The target was RsmG from Mycoplasmopsis cynos, the methyltransferase that modifies N7 of guanine 527 in 16S ribosomal RNA. The sequence used may be just one domain of it.

Target sequence: MTRPRNKLVIYEPIQKRVNFLNLVVHELNLNDYVEVIRTRAEEVKEKNLFDIVTARAVASIKELLMSSFHLVKLNGSMLLLKSTKFQEELNQAREILKLLKTEIKIIDMQNDFKHRNNKIIKIKKLRSTPLQFPFSWKEIKLINRKEQNVKN

Starting binder, a 72-residue minibinder: MTDEEFEEAKEKVKSLADNGGGPTALYLLYMIRAFMKSSKPLKIAFVPLYYKDDDYDEEDVAPLVEWIVEEQ

The site centred on two target strands, Lys7 to Tyr11 and Ile52 to Ala55, which the binder's single strand paired with. The binder's first two helices met the surface around target Phe20, Val24 and Tyr33, and its third lay against Leu79 and Ile120. All structures and binding outcomes here were computed, not measured.

## Round 1: G21E, A45K, Y50K

The G21E, A45K, Y50K variant, modelled with the target, was seemingly a weaker binder than the starting baseline. Glu21 gained a salt bridge to target Arg17, but Lys50 lost the tyrosine's packing on Arg40 and Trp137, and the pose shifted. Lys45 brought charge among target Tyr11, Phe50, Val53 and Leu71, probably a poor match.

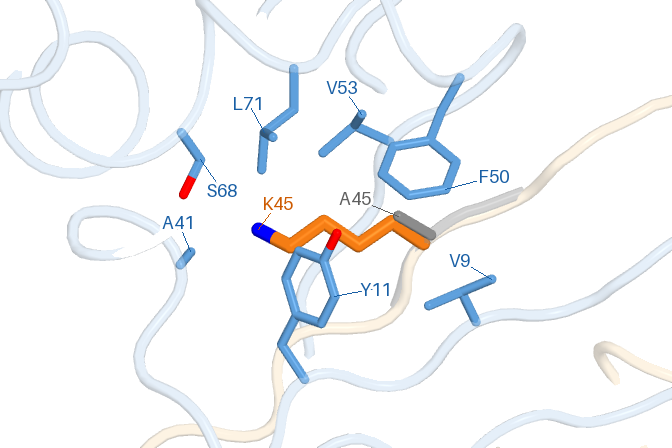
A45K with target Tyr11, Phe50, Val53 and Leu71, showing the old side chain in gray, the new in orange and target residues in blue. Only one of the repeated predictions is pictured each time, with dashes for its possible hydrogen bonds; the description keeps to bonds found in a majority of the models.

## Round 2: A9N, V47I, L64W

Together, A9N, V47I and L64W were predicted to benefit binding, and became the baseline. Trp64 kept the leucine's contacts with target Leu81 and Ile120 and added Leu79 and Leu80, plausibly covering that hydrophobic patch better. Ile47 added a backbone hydrogen bond to target Arg56, while Asn9 still touched Leu28. No substitution could be credited alone.

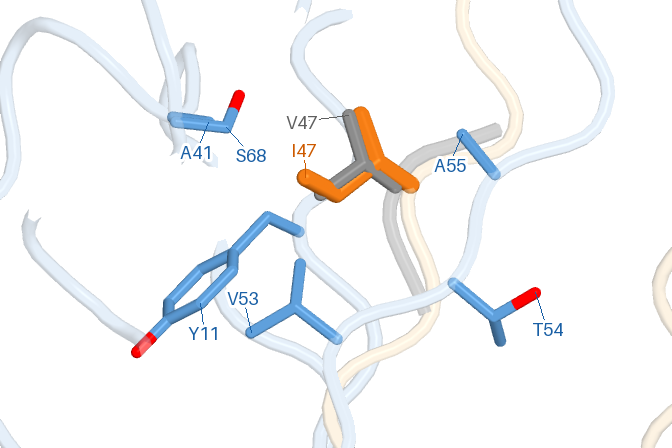
V47I with target Ala41, Thr54 and Ala55.

## Round 3: L29F, A45P

With L29F and A45P, the binder was likely far looser than the baseline, and no reliable pose emerged. Ala45 had hydrogen-bonded through its backbone to target Ile52 and Thr54. Proline lacks an amide hydrogen and probably disrupted that pairing. Leu29 had only grazed the target.

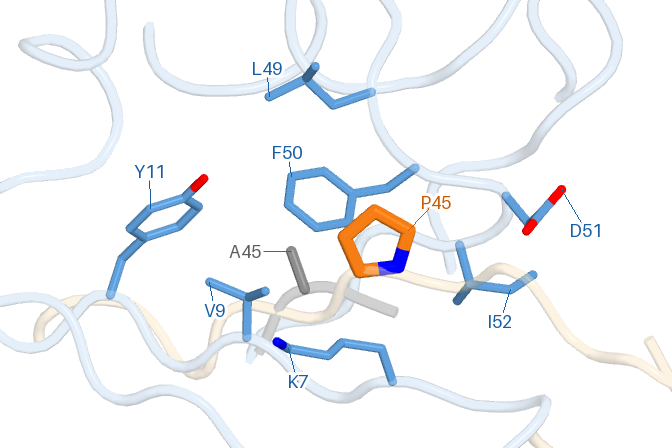
A45P laid onto the earlier pose, with target Tyr11, Phe50 and Ile52.

## Round 4: L16Y, A45L, F46I

Introducing L16Y, A45L and F46I brought a predicted decline in binding. Tyr16 stayed on target Phe20. Leu45 touched more of the target than alanine had, but may have crowded it. Ile46 kept its backbone pairing, yet traded packing on target Ile10, Thr54, Ala55 and Arg56 for Leu8.

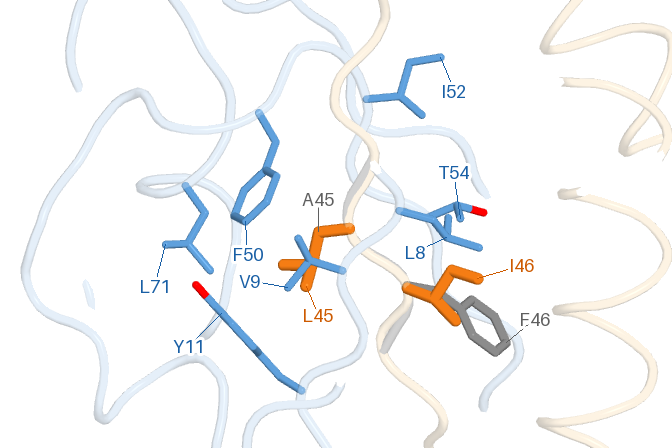
A45L and F46I with target Leu8, Tyr11, Phe50 and Thr54.

## Round 5: L28E, A45E, Y50N

The modelled L28E, A45E, Y50N variant appeared a far weaker binder and could not be placed with confidence. Binder Leu28 had rested on target Leu8 and Val34, and Ala45 on Tyr11, Phe50 and Val53. Burying carboxylates in such nonpolar surroundings was probably costly. Tyr50 had made only marginal contact.

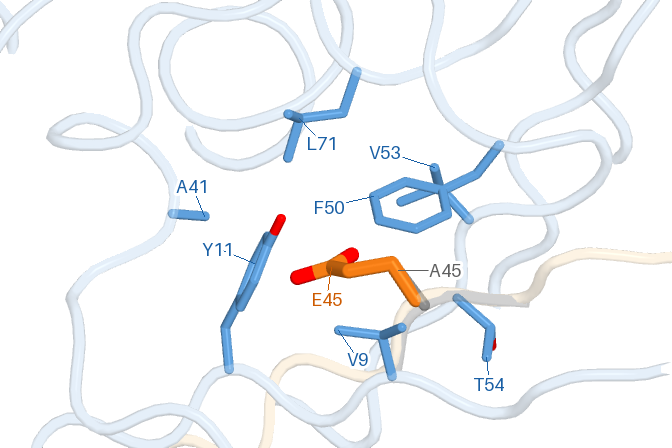
A45E with target Tyr11, Phe50 and Val53.

## Round 6: P41R, D60E, I68V

P41R, D60E and I68V were together predicted to be neutral, so the baseline stood. Arg41 largely lost proline's contact with target Arg5. Glu60 exchanged a salt bridge to Arg116 for a hydrogen bond to Asn118, and Val68 kept Ile52 and Leu79 but lost Thr54. These positions seemed to allow some latitude.

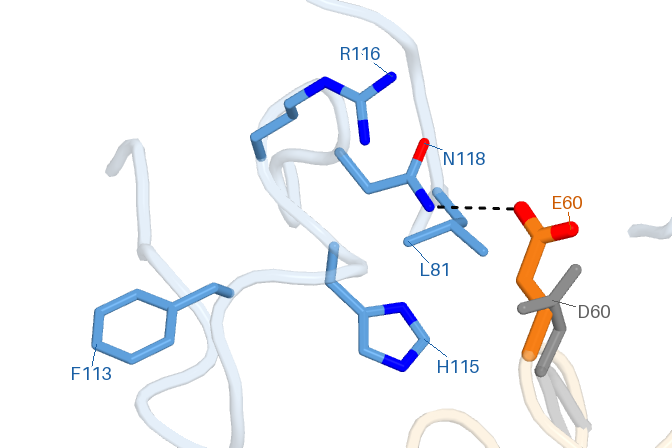
D60E with target Arg116 and Asn118.

## Round 7: L42I, I47P, E59A

With L42I, I47P and E59A, predicted binding was looser than the baseline's. Pro47 lost the backbone hydrogen bonds to target Thr54 and Arg56, the likeliest cause. Ile42 stayed paired but no longer packed on target Asp51, and binder position 59 had no consistent contact in either form.

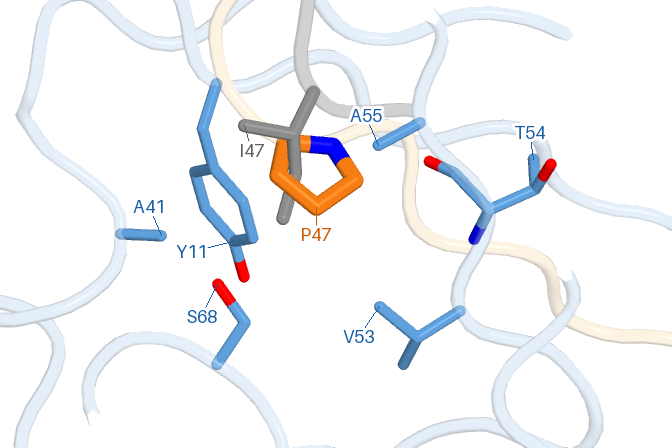
I47P with target Val53, Thr54 and Ala55.

## Round 8: N19E, D55E

Introducing N19E and D55E gave no real shift in predicted binding, and neither was kept. Glu19 formed a salt bridge with target Lys16, while Glu55 lost the backbone hydrogen bond to Arg56. The effects may have cancelled, or both may have been small.

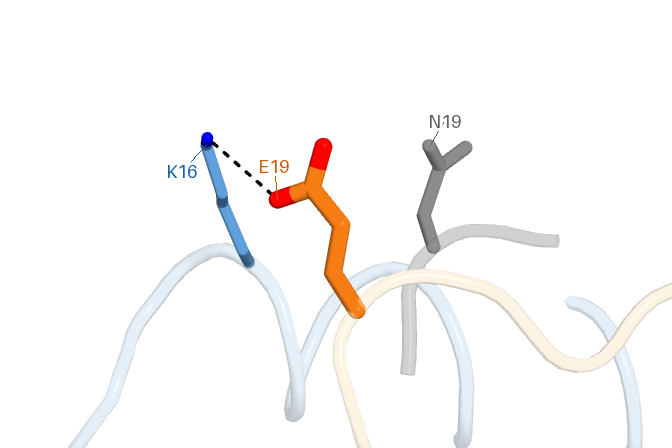
N19E with target Lys16.

## Round 9: A17T, P41D

The A17T, P41D variant was seemingly a stronger binder in the model, and became the baseline. Asp41 kept proline's packing on target Arg5 and added a salt bridge to it, while binder Lys40 gained a backbone hydrogen bond to Asn6. Thr17, like alanine, only brushed target Phe20, making the charge pairing the more plausible contributor.

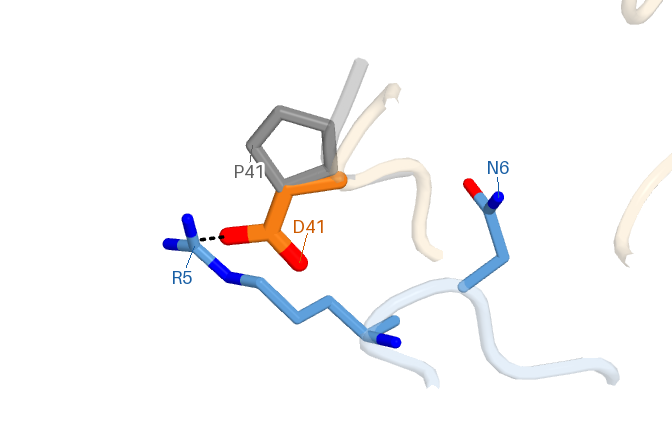
P41D with target Arg5 and Asn6.

## Round 10: A45V, L49I, Q72F

Relative to the baseline, A45V, L49I and Q72F were likely detrimental to binding. Val45 kept its pairing and reached target Val9, though its branched side chain may have fitted poorly. Ile49 drew back from target Val58 and Ala59, and Phe72 lost glutamine's contact with Ile52.

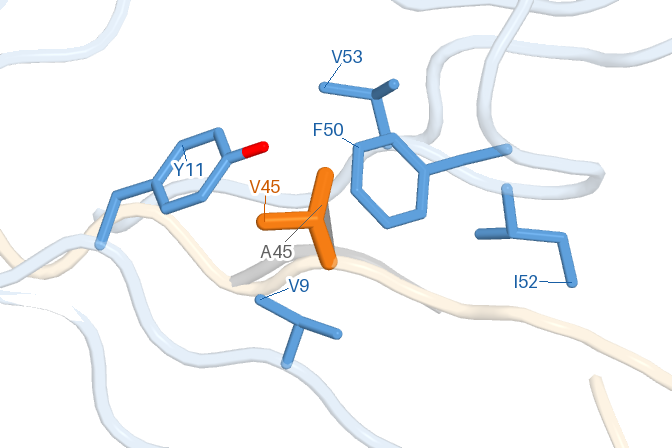
A45V with target Val9, Tyr11, Phe50 and Val53.

## Round 11: N9S, D41G

With N9S and D41G, the binder was likely looser than the baseline. Ser9 still touched target Leu28. Gly41 made a backbone hydrogen bond to Asn6 but lost both packing and salt bridge with Arg5, consistent with aspartate having helped in round 9.

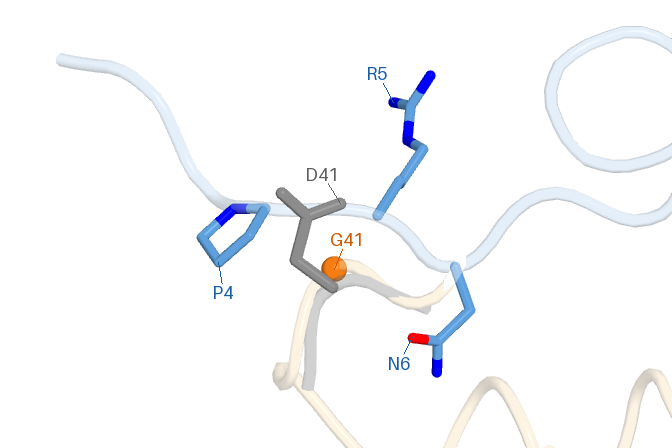
D41G with target Arg5 and Asn6.

## Round 12: A45K, E59A

Introducing A45K and E59A produced a large predicted decline in binding. Lys45 lost the pairing with target Ile52 and Thr54 and the packing on Tyr11, Phe50 and Val53. Binder Glu59 had made no lasting contact and Ala59 merely grazed target Phe113, so the long, charged lysine was the likelier cause.

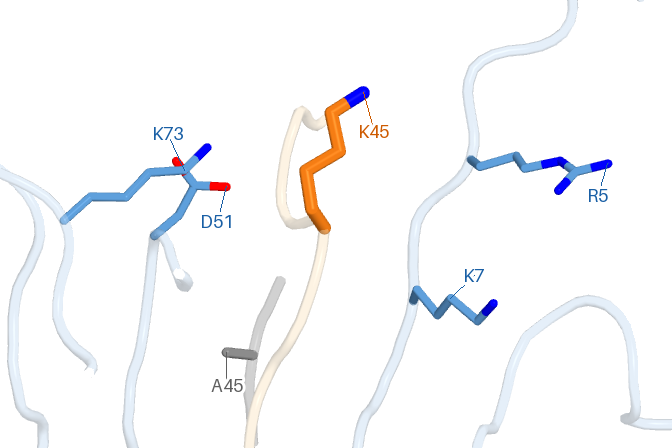
A45K, with the old binder laid onto the new pose, near target Arg5, Lys7 and Asp51.

## Round 13: I44R, Y50I

The I44R, Y50I variant, as modelled, was a far weaker binder. Ile44 had paired with target Lys7 and Val9 and packed on Leu8 and Ile52. Arginine kept only glancing contacts, suggesting that its size and charge unsettled the strand. Ile50 also lost the tyrosine's contact with target Ile14.

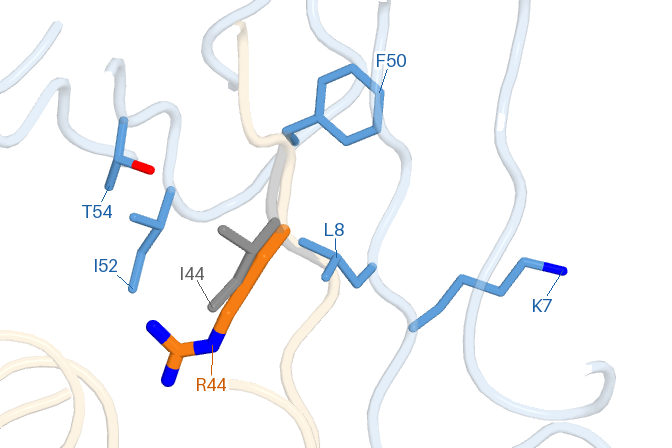
I44R with target Lys7, Leu8 and Ile52.

## Round 14: L28A, F46L, L49E

L28A, F46L and L49E were together predicted to be highly beneficial, and became the baseline. Ala28 gave up most of leucine's packing on target Ile10 and Val34. Leu46 kept its pairing and its contacts with Ile10, Thr54 and Ala55, releasing Arg56, which binder Tyr27 now met. Glu49 traded packing on target Val58 and Ala59 for contact with Ala57 and hydrogen bonds to Arg17 and the Val58 backbone.

Smaller side chains at 28 and 46 may have let the binder settle better, though no substitution was isolated. The gain came despite losing the salt bridge between binder Asp41 and target Arg5.

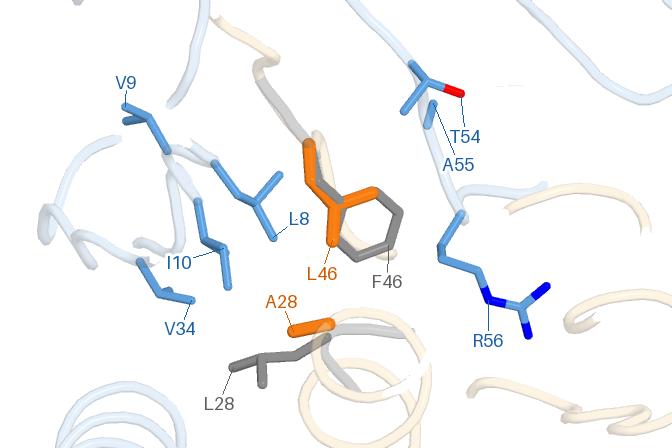
F46L and L28A with target Ile10, Val34, Thr54 and Arg56.

## Round 15: F35M, A45G, Y50G

With F35M, A45G and Y50G, the binder was likely far looser than the baseline. Met35 lost contact with target Tyr33, and Gly45 stayed paired but lost alanine's packing. Tyr50 had by now been hydrogen-bonding to the backbone of target Tyr11 and Ala41 and resting on Pro13 and Arg40. Glycine did none of this, and neighbouring binder residues lost contacts too.

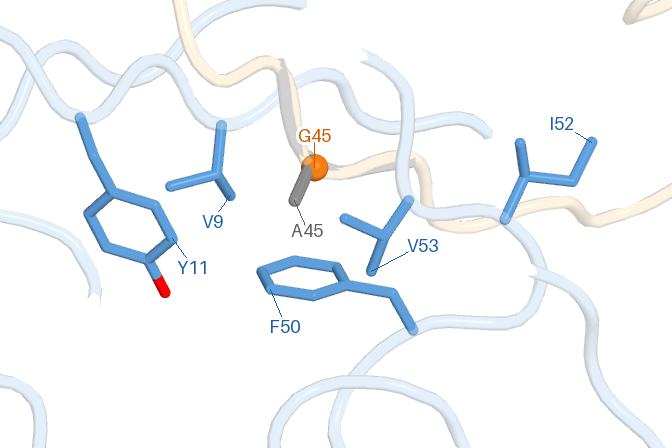
A45G with target Tyr11, Phe50 and Val53.

## Round 16: A45G, Y51A, I68V

Introducing A45G, Y51A and I68V led to a steep fall in predicted binding. Gly45 again lost its packing, and Ala51 gave up the tyrosine's hydrogen bonds and packing with target Arg40 and Trp137. Val68 swapped target Thr54 for Ile52 and had been tolerated in round 6, which pointed toward the other substitutions.

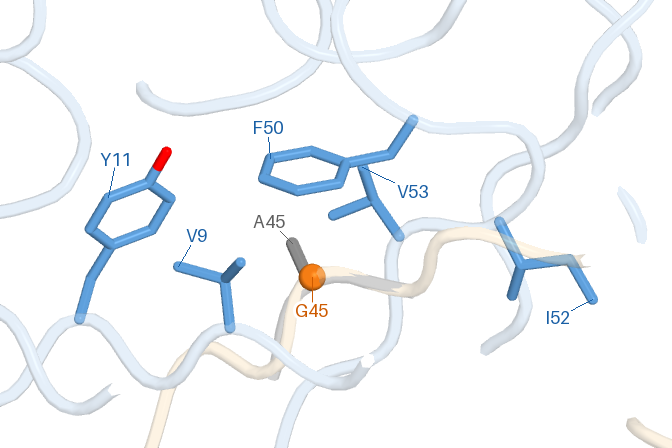
A45G with target Val9, Tyr11, Phe50 and Val53.

## Round 17: P48A, Y51A

The modelled P48A, Y51A variant was seemingly a far weaker binder, with no dependable pose. Pro48 had sat against target Ile10, Tyr11 and Glu12, and its rigid ring may have shaped the following loop. Removing it together with Tyr51's hold on target Arg40 and Trp137 probably left that loop unanchored.

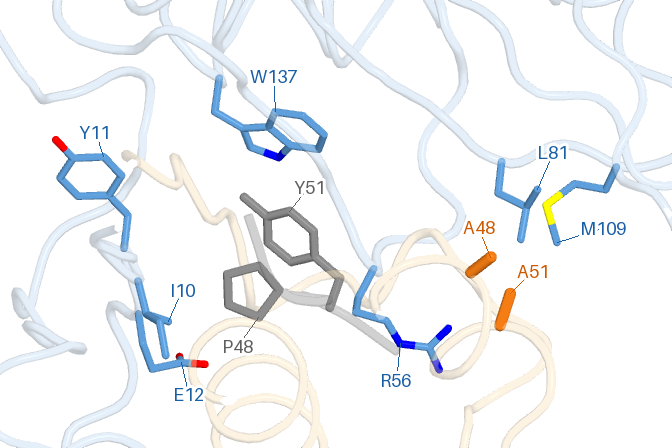
P48A and Y51A laid onto the earlier pose, with target Ile10, Tyr11, Glu12 and Trp137.

## The final design

The best design came from round 14 and carried A9N, A17T, L28A, P41D, F46L, V47I, L49E and L64W. It was predicted to bind far better than the start, with a confidently modelled interface.

Final sequence: MTDEEFEENKEKVKSLTDNGGGPTALYALYMIRAFMKSSKDLKIALIPEYYKDDDYDEEDVAPWVEWIVEEQ

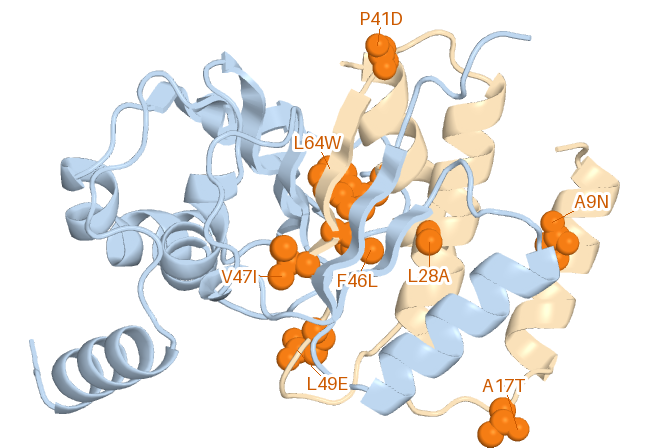
The final complex, with the target pale blue, the binder pale orange and side chains that differ from the start as orange spheres.

## What the target wants

The predictions favored an unbroken binder strand from 42 to 47, paired with both target strands, with hydrophobic Ile44, Leu46 and Ile47. Position 45 appeared to need alanine against target Tyr11, Phe50 and Val53. Every variant replacing it fared worse, although each carried other substitutions.

Beyond the strand, the models favored Pro48, a hydrogen-bonding Glu49, and tyrosines at 50 and 51 reaching target Arg40 and Trp137. In the helices, the preferred design had a small nonpolar residue at 28, Phe35 against target Leu8 and Tyr33, and a large aromatic at 64 over Leu79, Leu81 and Ile120. Aspartate at 41 seemed useful, though its salt bridge did not persist.

The predictions argued against proline within the strand, charge at 28, 44 or 45, and trimming the loop's proline and tyrosines. Extra contacts or a new salt bridge did not by themselves ensure better predicted binding.